The target is ribonuclease P protein component.

Target sequence: MAVDQGFPRSVRLTRPEQYKQVFGDARKLSDAGFTLLVRDNDGDSARLGLAISKKCARRAVDRQRIKRLVRETFRQHRQHLAPVDVVVMCRPAVTGWDNARIRASLERFWARLSTPCANP

Starting minibinder sequence: PPPNPAEVRELIAELKRELERMRRRGASAAAQFAFVERFAERHNVSPFDLFVDEDGDMDVFNLSNDDLIDFFKQQQ

Every structure and outcome here comes from computer prediction, with nothing measured at the bench.

The first variant makes the change D57P. In the starting binder, Asp57 sits in a strand, rests against the target's Leu50 and forms salt bridges with its Lys67 and Arg71. Predicted affinity is lower with proline, and the binder can no longer be placed reliably. Proline removes both the negative charge and a backbone NH, so it probably breaks the salt bridges and may distort the strand too.

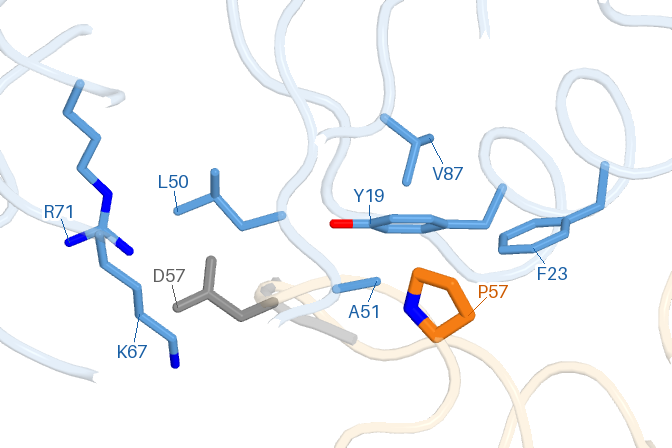
D57P laid onto the earlier pose near the target's Leu50, Lys67 and Arg71, with the old side chain gray, the new one orange and target residues blue. Only one of the repeated predictions is pictured each time, with dashes for its possible hydrogen bonds; only those that persist from model to model count as bonds in the text.

The start remains the running best, and D55E lengthens one of its loop residues, Asp55, whose backbone hydrogen bonds to the target's Arg12. This variant ranks about the same. Glutamate keeps that bond, and a contact made through the backbone plausibly cares little about one extra carbon in the side chain.

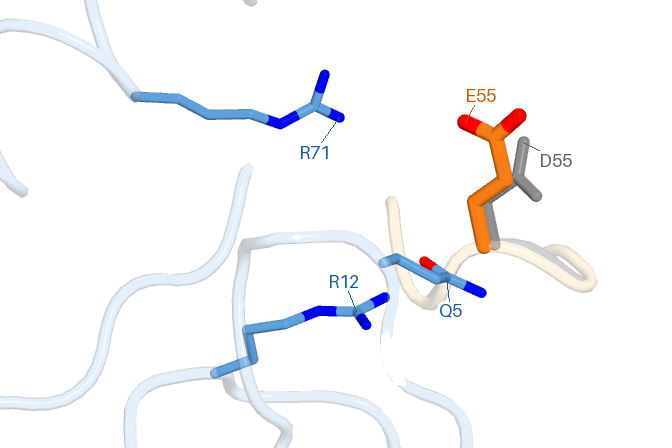
D55E with the target's Gln5, Arg12 and Arg71.

Q75E puts a negative charge in the binder's fourth helix, where Gln75 only grazes the target's Lys20. The variant is predicted to bind worse, and its position on the target becomes uncertain. An acid near a lysine might sound favorable, and so faint an original contact doesn't explain the loss.

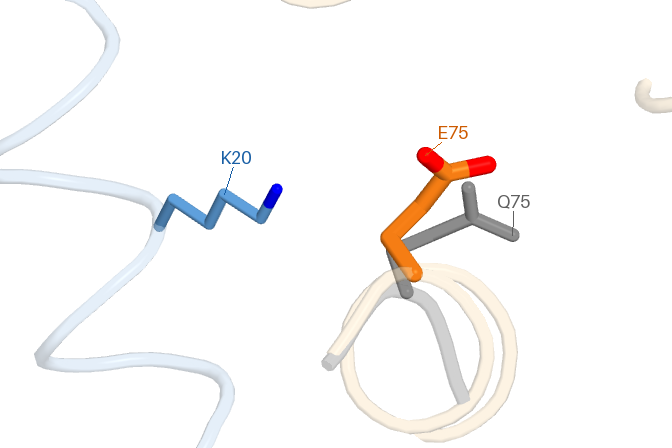
Q75E beside the target's Lys20.

In the same helix, Ile69 lies against a hydrophobic patch formed by the target's Phe23, Leu37 and Met89. I69L swaps it for its isomer, and the design ranks lower. Leucine reaches the same target residues, so the contacts offer no clear cause. The patch may be sensitive to where the side chain branches.

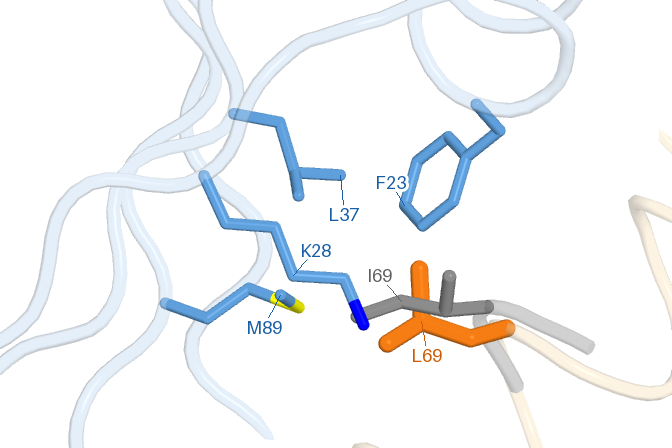
I69L among the target's Phe23, Leu37 and Met89.

Q76W places a large aromatic ring at the binder's C terminus, where Gln76 brushes the target's Lys20 and Gly24. Predicted affinity drops. There is no dependable pose from which to read new contacts, though tryptophan may simply be too bulky for this edge of the interface.

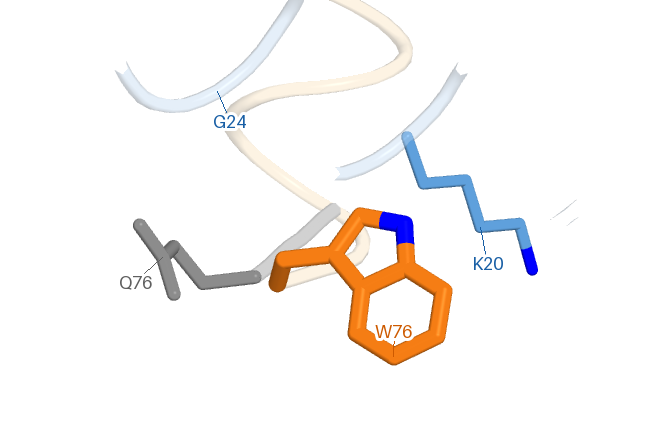
Q76W near the target's Lys20 and Gly24.

The binder's Gly56 lies in the loop just before the strand, its backbone hydrogen bonded to the target's Tyr19. G56F gives it a large side chain. The variant ranks worse, with no clear placement on the target. Glycine takes little room and allows unusual backbone angles, and this turn probably needs one or both of those properties.

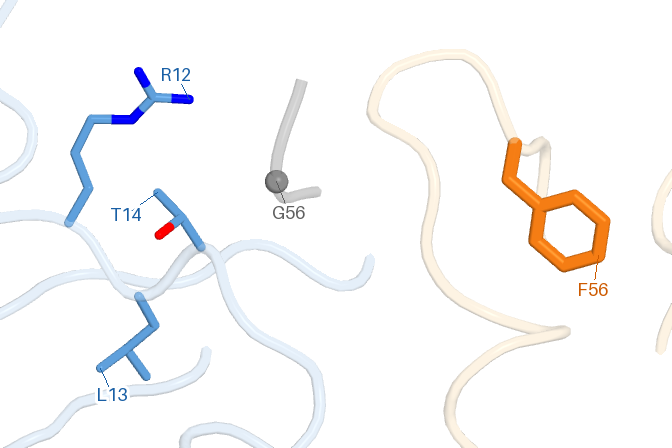
G56F laid onto the earlier pose, next to the target's Arg12, Leu13 and Thr14.

Back in the fourth helix, K73T replaces a lysine that makes only glancing contact with the target's Phe23. The design is predicted to bind worse, and the modelled complex becomes unreliable. Threonine favors helices less than lysine does, which could matter at this spot, but the contacts don't settle the question.

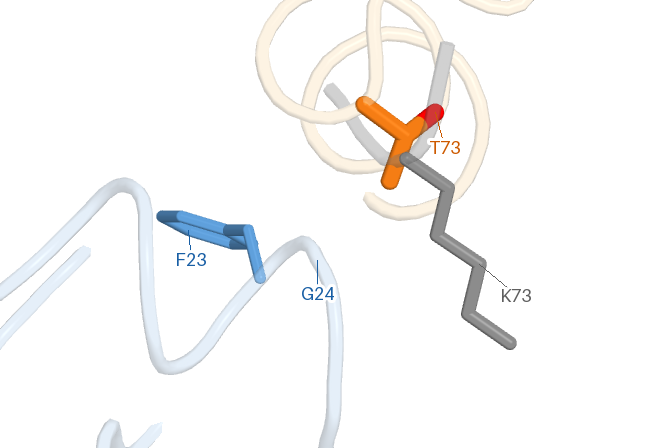
K73T with the target's Phe23 and Gly24.

F48W enlarges an aromatic residue in the binder's third helix, where Phe48 nestles against Pro16, Tyr19, Lys20 and Phe23 of a target helix. The ranking is essentially unchanged. Tryptophan covers the same residues, suggesting that this surface accepts a larger ring but has nothing more to offer it. Phenylalanine stays.

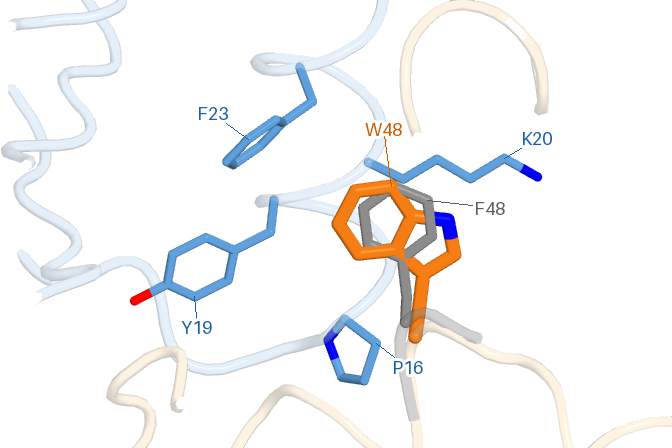
F48W against the target's Pro16, Tyr19, Lys20 and Phe23.

In the loop after the binder's strand, Asn62 hydrogen bonds to the backbone of the target's Lys55. N62Q moves its amide one carbon farther out, and predicted affinity is lower. Gln62 leans on the target's Lys54 and loses the hydrogen bond, which likely depended on asparagine's shorter reach.

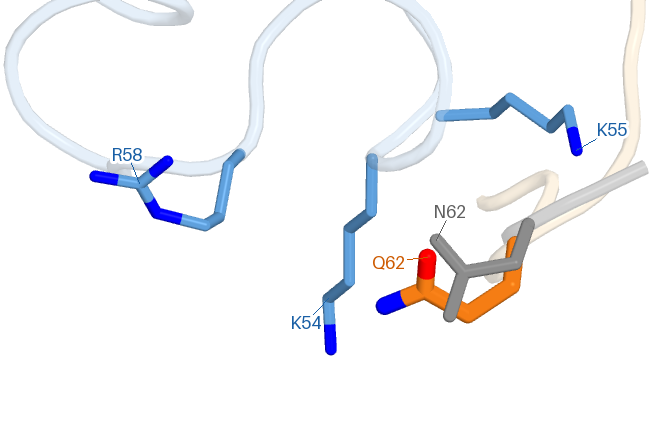
N62Q near the target's Lys54, Lys55 and Arg58.

L68A trims a leucine in the fourth helix that scarcely reaches the target's Phe23 and Met89. This variant ranks far higher and becomes the running best. Alanine's contact with those residues is just as marginal, and elsewhere the binder's Val60 loses touch with the target's Ala51, so the contacts don't account for the large gain. One possibility is that a small, helix-friendly residue lets this part of the binder settle more comfortably.

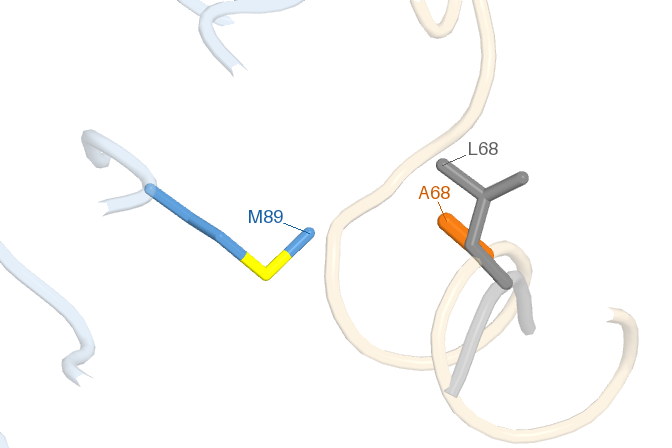
L68A beside the target's Met89.

With Ala68 carried forward, V60L extends the loop residue Val60, which now rests only on the target's Ser53. The variant is predicted to bind better and takes over as the running best. Leu60 contacts the target's Ala51, Ile52 and Ser53, and both it and the binder's Met58 gain backbone-to-backbone hydrogen bonds with Ile52. Farther along, the binder's Asn62 now lies against the target's Lys54, while the binder's Ser64 lets go of the target's Lys55. The longer hydrophobic side chain seems to seat the loop along the target's strand and extend the backbone pairing.

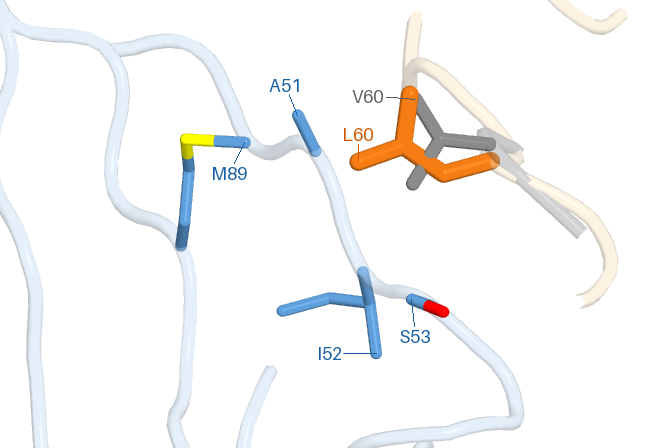
V60L along the target's Ala51, Ile52 and Ser53.

N65D is made on the design carrying Ala68 and Leu60. Asn65, in the fourth helix, touches the target's Met89 and hydrogen bonds to the backbone of its Cys90. Predicted affinity holds about level. Asp65 keeps the Met89 contact but bonds to the target's Ser53 instead. Meanwhile, the binder's Met58 loses its bond to the target's Ile52, and Leu60 slips off the target's Ala51 and Ser53. These gains and losses may roughly cancel, and asparagine is kept.

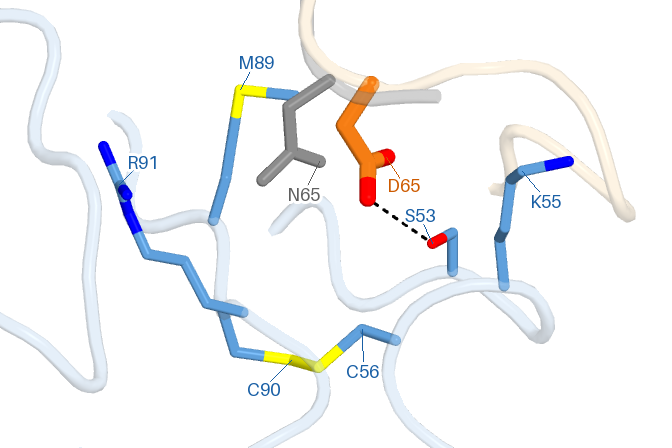
N65D with the target's Ser53, Met89 and Cys90.

N62F brings an aromatic ring to the binder's loop, where Asn62 now rests on the target's Lys54 without its earlier bond to Lys55. The variant ranks neither better nor worse and is not kept. Phenylalanine also lies against Lys54, whose long carbon chain can probably accommodate quite different neighbors.

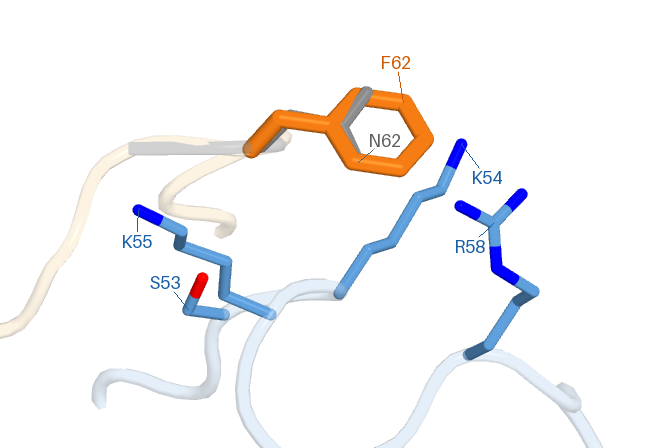
N62F near the target's Ser53, Lys54 and Lys55.

N62Q returns, this time on the running best in which Asn62 simply touches the target's Lys54. It makes no appreciable difference to the ranking, and asparagine stays. Gln62 preserves the contact. The same change lowered predicted affinity in the starting design, probably because there was then a hydrogen bond to lose. What a change costs can depend on the design that receives it.

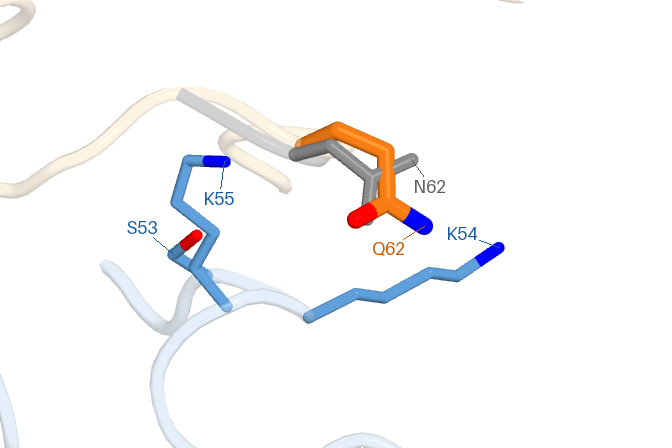
N62Q with the target's Ser53, Lys54 and Lys55.

I69T puts a smaller, more polar residue in the fourth helix, where Ile69 currently contacts the target's Leu37 and Met89. The design is predicted to bind about as well, and isoleucine remains. Thr69 touches the target's Phe23 instead. Threonine branches at the beta carbon, as isoleucine does and leucine does not, so shape may matter here, although I69L was tried on a different background.

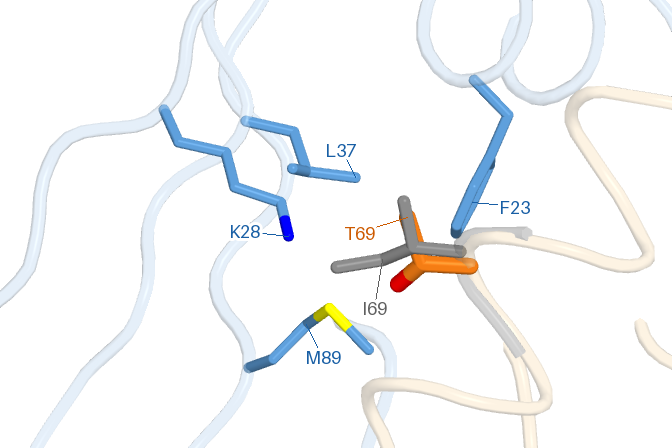
I69T among the target's Phe23, Leu37 and Met89.

L63F alters a binder loop residue, Leu63, whose backbone hydrogen bonds to the target's Ser53. Predicted affinity is higher, making this the running best. Phe63 keeps the same bond and adds no new contact, so the interface gives no direct explanation. The ring might help steady the binder's own loop.

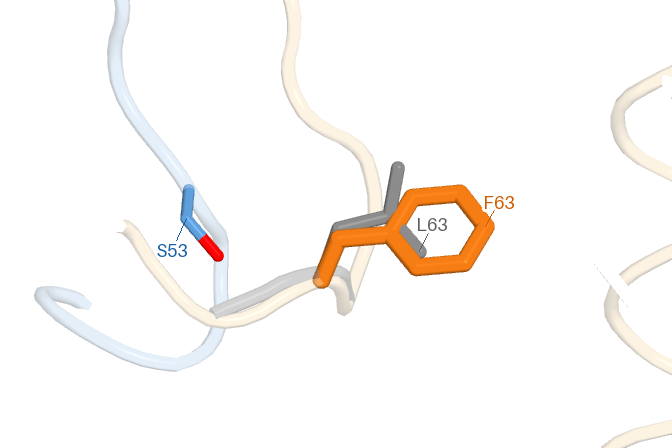
L63F beside the target's Ser53.

On the design with Leu60, Phe63 and Ala68, D49E lengthens an acid in the third helix that just skims the target's Pro16. The variant ranks about level with the running best and is not carried forward. Glu49 makes fuller contact with Pro16, but a charged side chain against a nonpolar ring probably contributes little.

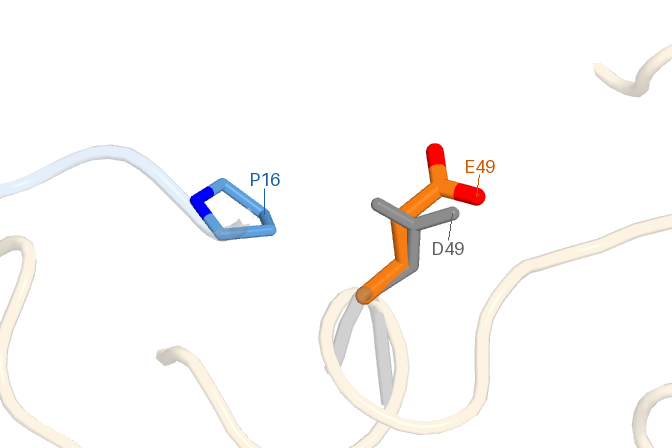
D49E next to the target's Pro16.

The best design overall combines L68A, V60L and L63F. It ranks far higher than the start, and its interface is predicted with confidence.

Final sequence: PPPNPAEVRELIAELKRELERMRRRGASAAAQFAFVERFAERHNVSPFDLFVDEDGDMDLFNFSNDDAIDFFKQQQ

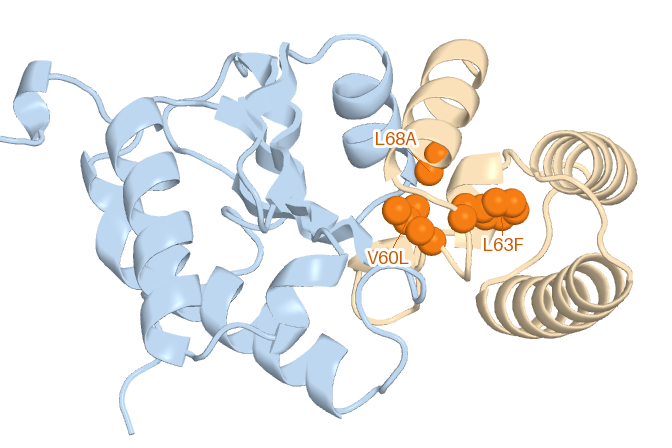
The whole final complex, with the target pale blue, the binder pale orange and the side chains changed by V60L, L63F and L68A as orange spheres.

For this target, the predictions favor a binder that pairs its backbone with the stretch from Leu50 to Lys54. The binder's Met58, Leu60 and Phe61 do that job, and leucine serves better than valine at position 60. Just before them, an acid at binder position 57 meets the target's Lys67 and Arg71, while the backbones of Asp55 and Gly56 reach the target's Arg12 and Tyr19. Just after them, phenylalanine is preferred over leucine at position 63.

Hydrophobic contacts supply much of the rest. An aromatic residue at binder position 48, helped by Val52 and Phe72, covers the target helix bearing Pro16, Tyr19 and Phe23. The binder's Ile69 meets the target's Leu37 and Met89, with threonine tolerated there, and alanine is strongly favored over leucine next door at 68. Binder positions 49, 55 and 65 accept conservative swaps, and 62 appears permissive once its hydrogen bond is gone.

The changes to avoid, all judged on the starting binder, are proline at 57, a bulky ring at 56, leucine at 69 and a longer amide at 62 while its hydrogen bond is in place. The predictions also favor keeping Lys73, Gln75 and Gln76 over the replacements tried, even though these binder residues start out in only light contact with the target.